Biochemist: The target is a bacterial demethylrebeccamycin-D-glucose O-methyltransferase.

Target sequence: MRDHSAAIAGYWDAAAASFDEEPDHGLRADATRAAWAALLRSWLPAPPAEVLDAGCGTGSLSLLLAEDGHRVVGVDLSQKMIQRARAKFAAAQVEGRFLVGDAAVPPADGTSFDAVLCRHLIWTLPDPVAALREWVARLRPGGRLVLVEGRWGRSGEGSAPYADGAGGLPWQAGVGAADLAACVRPLVAGLRIEPLSDVQDLWGGAAVSDERYALIGEAGEIRG

Starting minibinder: GMTIEELDEEEERFEEELIEAHQEIKRMISEVAEELKRRTGDPEAVRRIERKAYRLKMMVMGSFFSQYYAVVDIFEEMREELERER

In silico complex, binder last:
Amino acid sequence: MRDHSAAIAGYWDAAAASFDEEPDHGLRADATRAAWAALLRSWLPAPPAEVLDAGCGTGSLSLLLAEDGHRVVGVDLSQKMIQRARAKFAAAQVEGRFLVGDAAVPPADGTSFDAVLCRHLIWTLPDPVAALREWVARLRPGGRLVLVEGRWGRSGEGSAPYADGAGGLPWQAGVGAADLAACVRPLVAGLRIEPLSDVQDLWGGAAVSDERYALIGEAGEIRG
Amino acid sequence: GMTIEELDEEEERFEEELIEAHQEIKRMISEVAEELKRRTGDPEAVRRIERKAYRLKMMVMGSFFSQYYAVVDIFEEMREELERER
Repeated sequence: MRDHSAAIAGYWDAAAASFDEEPDHGLRADATRAAWAALLRSWLPAPPAEVLDAGCGTGSLSLLLAEDGHRVVGVDLSQKMIQRARAKFAAAQVEGRFLVGDAAVPPADGTSFDAVLCRHLIWTLPDPVAALREWVARLRPGGRLVLVEGRWGRSGEGSAPYADGAGGLPWQAGVGAADLAACVRPLVAGLRIEPLSDVQDLWGGAAVSDERYALIGEAGEIRG
Repeated sequence: GMTIEELDEEEERFEEELIEAHQEIKRMISEVAEELKRRTGDPEAVRRIERKAYRLKMMVMGSFFSQYYAVVDIFEEMREELERER
């Protein structure tokens, strides 16, 4: 069978050169960068924490985490995205580990994390529930799952994660907070949702009209 | 008849063409958005243009993933048919 990850990687390789032109990707405006940094601090445990950035792209959020003192592992299917992430870290003189690979099945080297961060990846996956299970399995007790997602299509479009038929993603127009929460709730001990659409600085200075949010889940505690 | 190797080559070619088509549409949306932003002096109009361009590009990306996975299913069925004929 052909490796279909190569075509997906090719799509993101082709997008890599212009990826950071979006305000919330490149974080070039000081206000936008500061807004993302503040939210990450509110979602994650105090540094130093071990953080997996699943689908890290060009590494803009990873960089904020590393600058705050976190130990970051970024995974992205696109070699060109990873090259740009490494260049950002080199220019900033901070440490981080970046791997070309499938973020839905992060490296199996036994590494556990204090947090898993995933921004705008899960809606592109053919099996988002399997990815969620994998990410939660990589969390230490009390660790945090942070999903930054949105829905840019109309309600009801592909809302069931595993609709049968000839193609299409379960969430091809993004995923609403309620639908994502339904998938995550069985996997975690606690869960909350933060609406983000009205936080103007995140999006380059204006609120967006579509649904954007963060879902923060907490892994169960195990007495150790 | 077509071999498995020839089918794999056709799938790869289709994937490359699908990627290029969708990236080209995204580039066109960005170019139009940049031109419209250059023509306005209104900061709120700039922000509206940026939001619309972003939403359109996300819709294009969803279309790529949906079309790609639908085509994967078609090629898998064709592969299974060729293997049955062996």

Structural biologist: All the structures and outcomes we discuss are computed predictions, plausible but untested by experiment.

Biochemist: The first mutant is E12A/Y69N. Binder E12 grazes target R2, while binder Y69 rests against target P126 and L169. What happens?

Structural biologist: It ranks lower than the starting design, which remains our template, the best design so far. The mutant cannot be placed reliably on the target. Losing an aromatic ring from a nonpolar patch may be the cause, though the two mutations aren't separated.

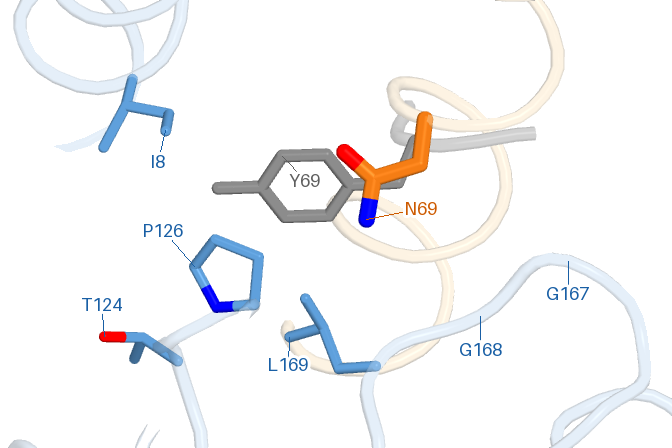
Y69N, with the old side chain gray, the new one orange, and target residues including P126 and L169 blue. Here and below, any dashes link polar atoms that lie close in one sampled model; a bond that most other predictions lack is treated as absent in the text.

Biochemist: What about A70L? That alanine only brushes target A166 and G167.

Structural biologist: The rank is essentially unchanged, so the template stays. Leucine settles against target G167, but this contact apparently adds little.

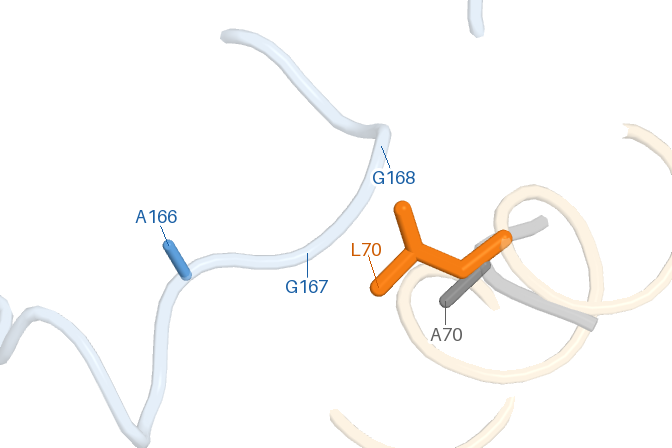
A70L beside target A166, G167 and G168.

Biochemist: Binder F64 lies against target Y11. How does F64R fare?

Structural biologist: It underperforms in silico, and no dependable binding arrangement emerges. Arginine replaces an aromatic ring with a flexible, charged chain, probably a poor match for the nonpolar surface of that tyrosine.

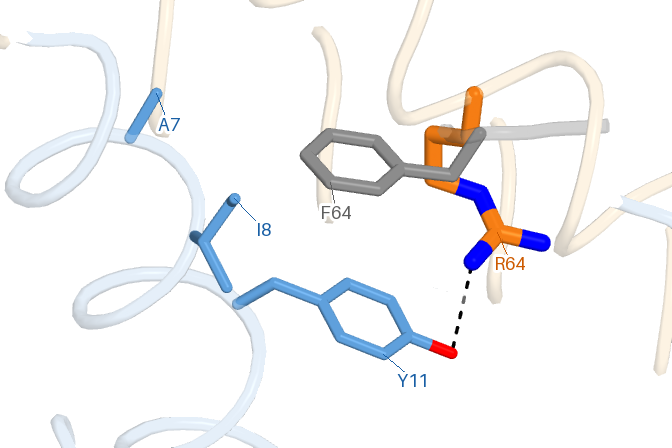
F64R near target A7, I8 and Y11.

Biochemist: In the binder's first helix, E11 touches target R2 and forms a salt bridge with it. What does E11W do?

Structural biologist: It ranks level with the template and isn't kept. Tryptophan finds no lasting contact, and a close approach between the positive charges of binder R79 and target R2 also disappears. Either the bridge is dispensable or those changes offset each other.

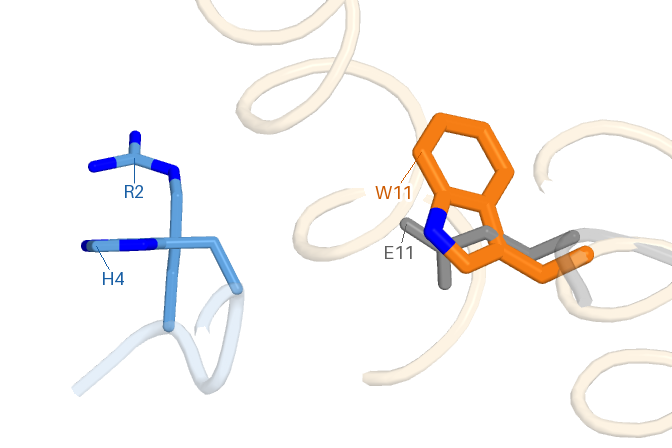
E11W with target R2 and H4.

Biochemist: And K26I, where the lysine just reaches target Y11 and A15?

Structural biologist: There is no real difference in rank, and lysine stays. Isoleucine makes no consistent contact, suggesting that the lysine's light touch contributes little.

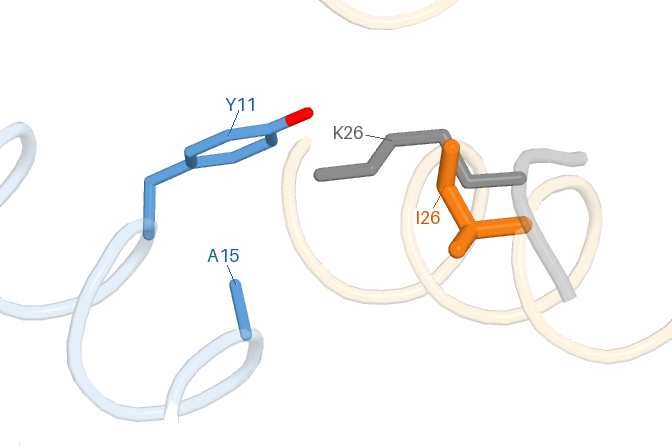
K26I near target Y11 and A15.

Biochemist: Binder Y68 sits against target H4, A7 and I8, hydrogen bonding to both the backbone and side chain of H4. What comes of Y68F?

Structural biologist: This mutant outperforms the template in silico and replaces it. Phenylalanine keeps the same neighbors without the hydrogen bonds, so perhaps those bonds don't repay the cost of taking the hydroxyl out of water. Elsewhere, binder Y54 gains contact with target W152, and binder R55 loses its hydrogen bond to target S209.

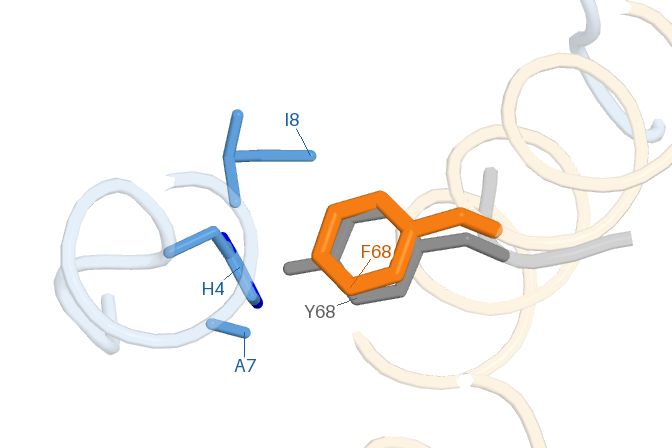
Y68F among target H4, A7 and I8.

Biochemist: In this template, binder R55 leans on target W152 and hydrogen bonds to its backbone. How does R55Q compare?

Structural biologist: They rank about equally, so arginine is retained. Glutamine only skims target W152, S209 and D210, and binder Y54 loses its contact with W152. The arginine's interactions seem not to be decisive.

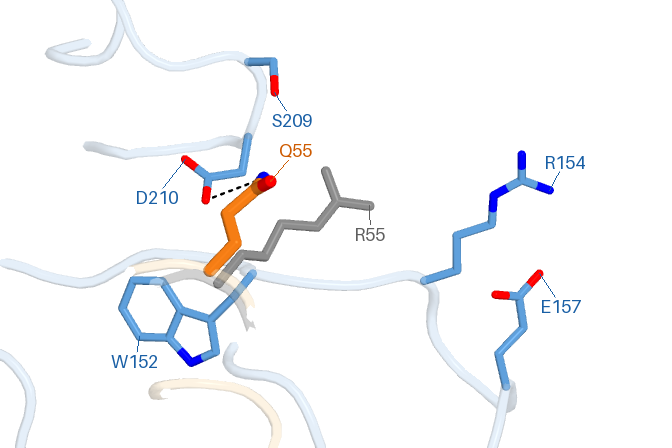
R55Q with target residues including W152, S209 and D210.

Biochemist: Next is F64Y/A70Q. The phenylalanine contacts target Y11, and the alanine scarcely reaches target A166.

Structural biologist: The ranking holds steady, and neither mutation is adopted. Tyrosine still meets target Y11, while glutamine lies against target G167. Given the arginine result, I infer that position 64 suits an aromatic ring and has room for a hydroxyl.

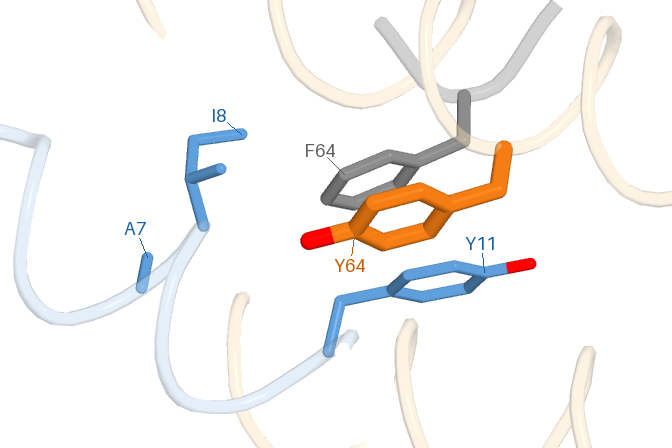
F64Y beside target A7, I8 and Y11.

Biochemist: Binder V72 touches target H4. What is the prediction for V72L?

Structural biologist: It ranks lower. Leucine still touches H4, but binder Y54 loses contact with target W152, as does binder S66 with target Q172. The longer side chain may nudge the second helix out of its preferred position.

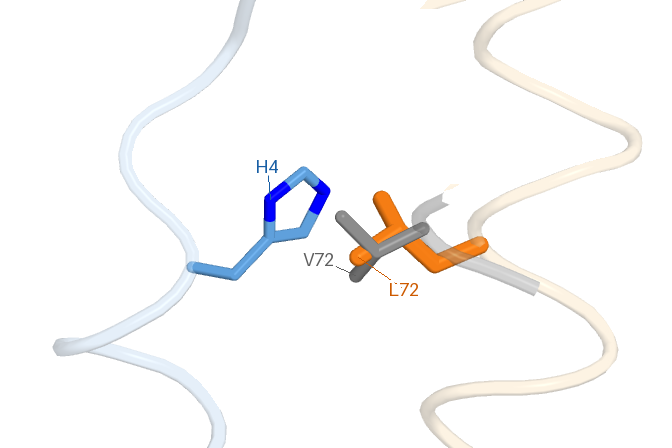
V72L next to target H4.

Biochemist: Consider Y69D/D73E. The tyrosine covers target P126 and L169, and D73 lightly touches target A166 and G167.

Structural biologist: The pair underperforms in silico. Binder D69 makes only glancing contact with target H4, G167 and G168, and E73 has no steady partner. A short, charged side chain probably cannot stand in for the ring on that nonpolar patch, although D73E could contribute.

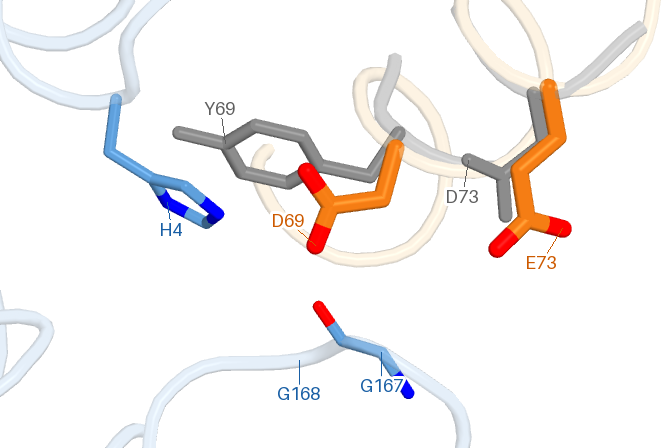
Y69D/D73E near target H4, G167 and G168, with the old binder overlaid on the new pose.

Biochemist: How about F64V/Y69M? These binder rings meet target Y11 and the P126 and L169 patch, respectively.

Structural biologist: That mutant ranks lower than the template. Valine hardly reaches Y11, while methionine contacts target I8 and L169 but not P126. The first helix also trades contacts, losing some with target R2 and A7. Hydrophobicity alone seems insufficient at one or both positions; size and shape probably matter too.

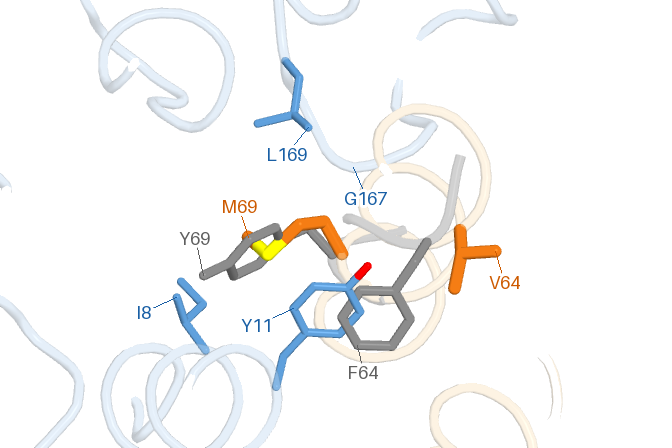
F64V/Y69M with target I8, Y11, G167 and L169, the old binder superimposed on the new pose.

Biochemist: Then E11Q/E12D. Binder E11 has its salt bridge to target R2 and a hydrogen bond to target H4, while binder E12 is at the edge of R2's reach.

Structural biologist: It's effectively a tie, leaving the template in place. Glutamine touches and hydrogen bonds to R2, and aspartate takes over the salt bridge. That arginine appears to accept more than one arrangement of polar partners.

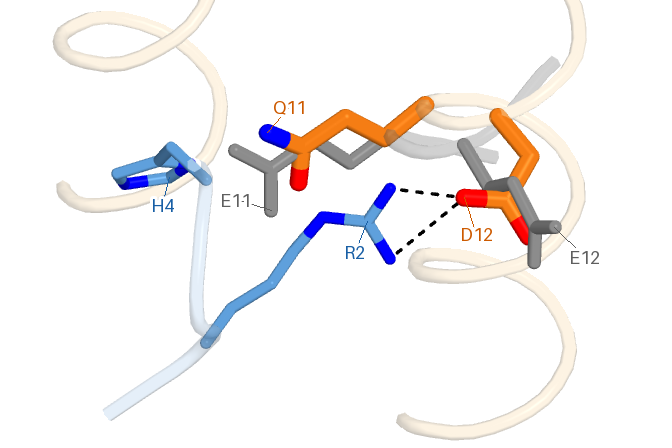
E11Q/E12D beside target R2 and H4.

Biochemist: What happens with F65K/A70E? Binder F65 nestles among target I8, Y11, W12, T124 and L169, and A70 grazes target A166.

Structural biologist: It ranks far lower, with no trustworthy placement on the target. The likeliest explanation is that lysine removes the ring from a largely hydrophobic pocket and brings a charge that is costly to bury. Position 70 has tolerated leucine and glutamine, but I can't exclude an effect of glutamate.

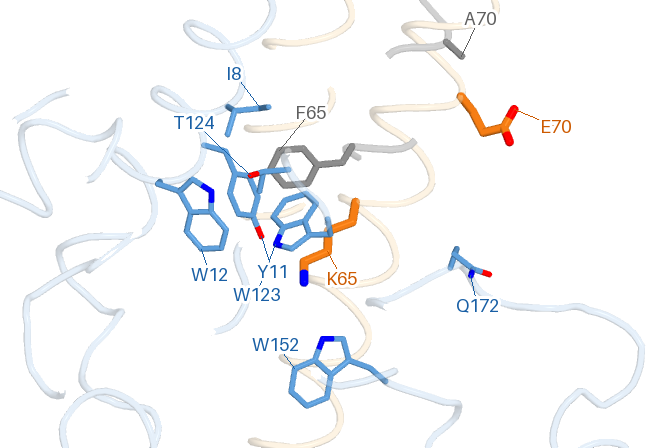
F65K/A70E with target residues including I8, Y11, W12 and T124.

Biochemist: And D8P/E12L? Binder D8 rests against target R2, which E12 touches only faintly.

Structural biologist: This one underperforms in silico. Proline has no stable contact and leucine merely brushes R2. Binder E11 also loses its salt bridge to R2, and binder E15 its contact with target A7. Proline may disturb the helix, or removing both acids may make the region less attractive to the arginine.

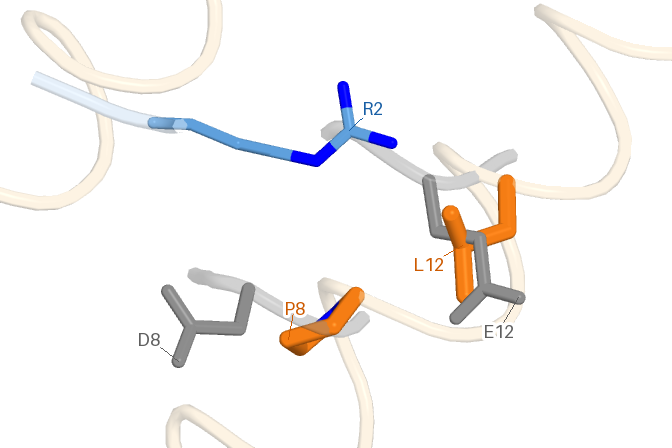
D8P/E12L near target R2.

Biochemist: In the second helix, binder R51 lies against target V208. Where does R51G land?

Structural biologist: It ranks far higher and becomes the template. Glycine itself only skims target A206, A207 and R212. However, binder R47 gains a backbone-to-backbone hydrogen bond with target A207, and binder Y54 now touches and hydrogen bonds to target D24. Removing the bulky side chain probably lets the target loop approach the helix, outweighing glycine's usual cost to helix stability.

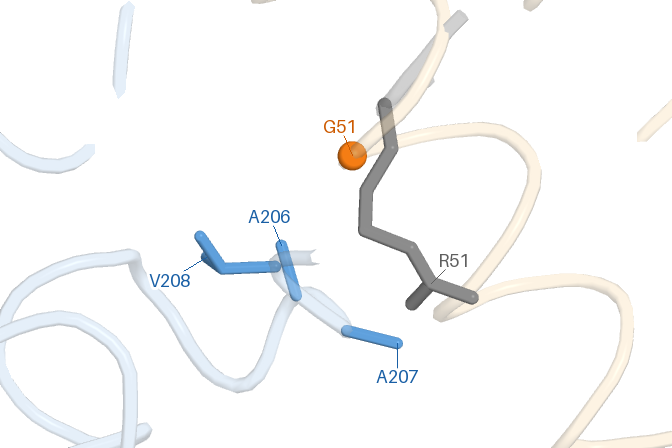
R51G beside target A206, A207 and V208.

Biochemist: Binder Q23 contacts target Y11, A14 and A15, and hydrogen bonds to the Y11 backbone. What does Q23M change?

Structural biologist: The rank hardly moves, so glutamine remains. Methionine covers the same residues without the hydrogen bond, suggesting that filling this space may matter more than the polar interaction.

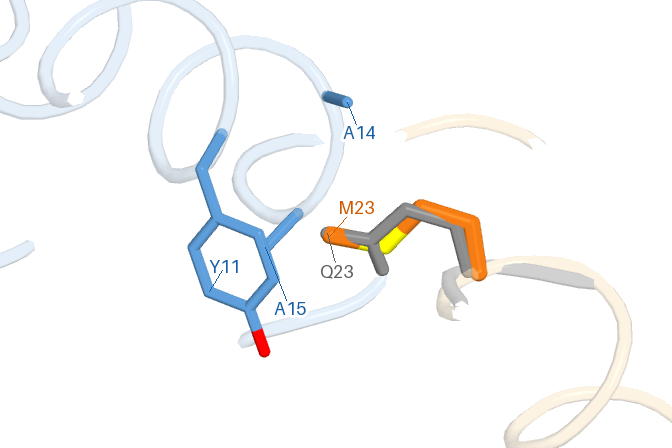
Q23M against target Y11, A14 and A15.

Biochemist: What about E9W? That binder glutamate has no regular contact with the target.

Structural biologist: It performs much like the template in silico and isn't carried forward. Tryptophan finds no partner either, presumably because this position lies outside the interface.

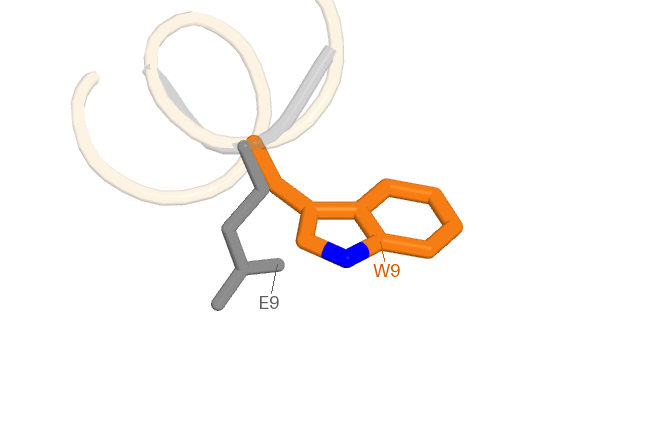
E9W, with no target residue close enough to be drawn.

Biochemist: Now R48T/V71A. Binder R48 just brushes target A207, and V71 has no persistent target contact.

Structural biologist: The mutant outperforms the template in silico, and both mutations are kept. Threonine still only brushes A207, and alanine has no steady contact. Binder Y54 gains contact with target E22, while binder S66 loses a hydrogen bond to target Q172. These contacts don't clearly explain the gain, and neither mutation can be credited alone.

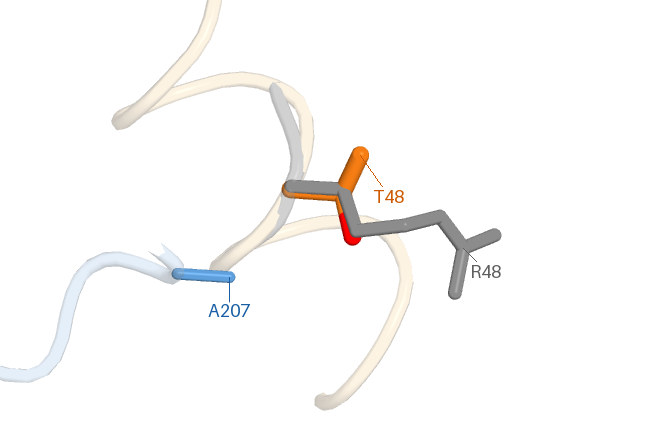
R48T near target A207.

Biochemist: Which design is best overall?

Structural biologist: That one, carrying R48T/R51G/Y68F/V71A. It ranks far higher than the start, and its interface is predicted with confidence.

Final sequence: GMTIEELDEEEERFEEELIEAHQEIKRMISEVAEELKRRTGDPEAVRTIEGKAYRLKMMVMGSFFSQFYAAVDIFEEMREELERER

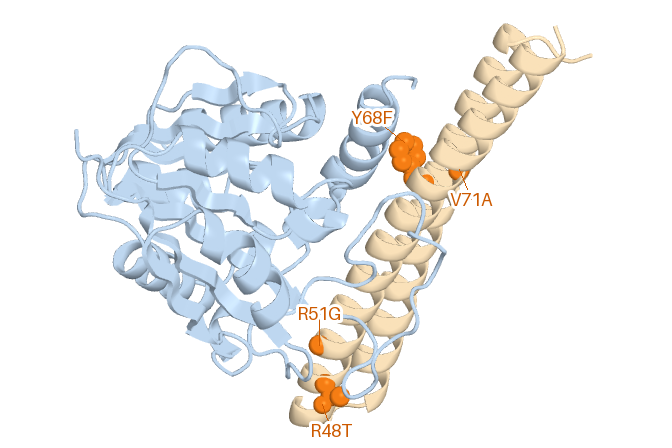
The whole final complex, with the target pale blue, the binder pale orange, and side chains that differ from the start as orange spheres.

Biochemist: So what does this target want from a binder?

Structural biologist: The predictions favor an aromatic face on the binder's second helix. F65 fills the pocket lined by target I8, Y11, W12, T124 and L169. Position 64 suits phenylalanine or tyrosine against target Y11, position 68 prefers phenylalanine to tyrosine beside target H4, and Y69 covers target P126 and L169. Binder M58 and M61 extend this surface toward target W123, though neither is varied here.

They also favor glycine over arginine at binder position 51, apparently making room for the target loop around A207, and valine over leucine at 72. Polar contacts complete the modelled interface: binder Y54 with target D24, K57 with target E22, and an adaptable acidic patch facing target R2.

Biochemist: And what should a designer avoid?

Structural biologist: The predictions argue against charged or small side chains at binder positions 64 and 69, lysine at 65, and proline at 8 together with leucine at 12, though much of that evidence comes from paired mutations. Extra hydrophobic surface at 9, 11, 26 or 70 brings no computed benefit. What they favor is an intact aromatic core with space for the target's loop to come close.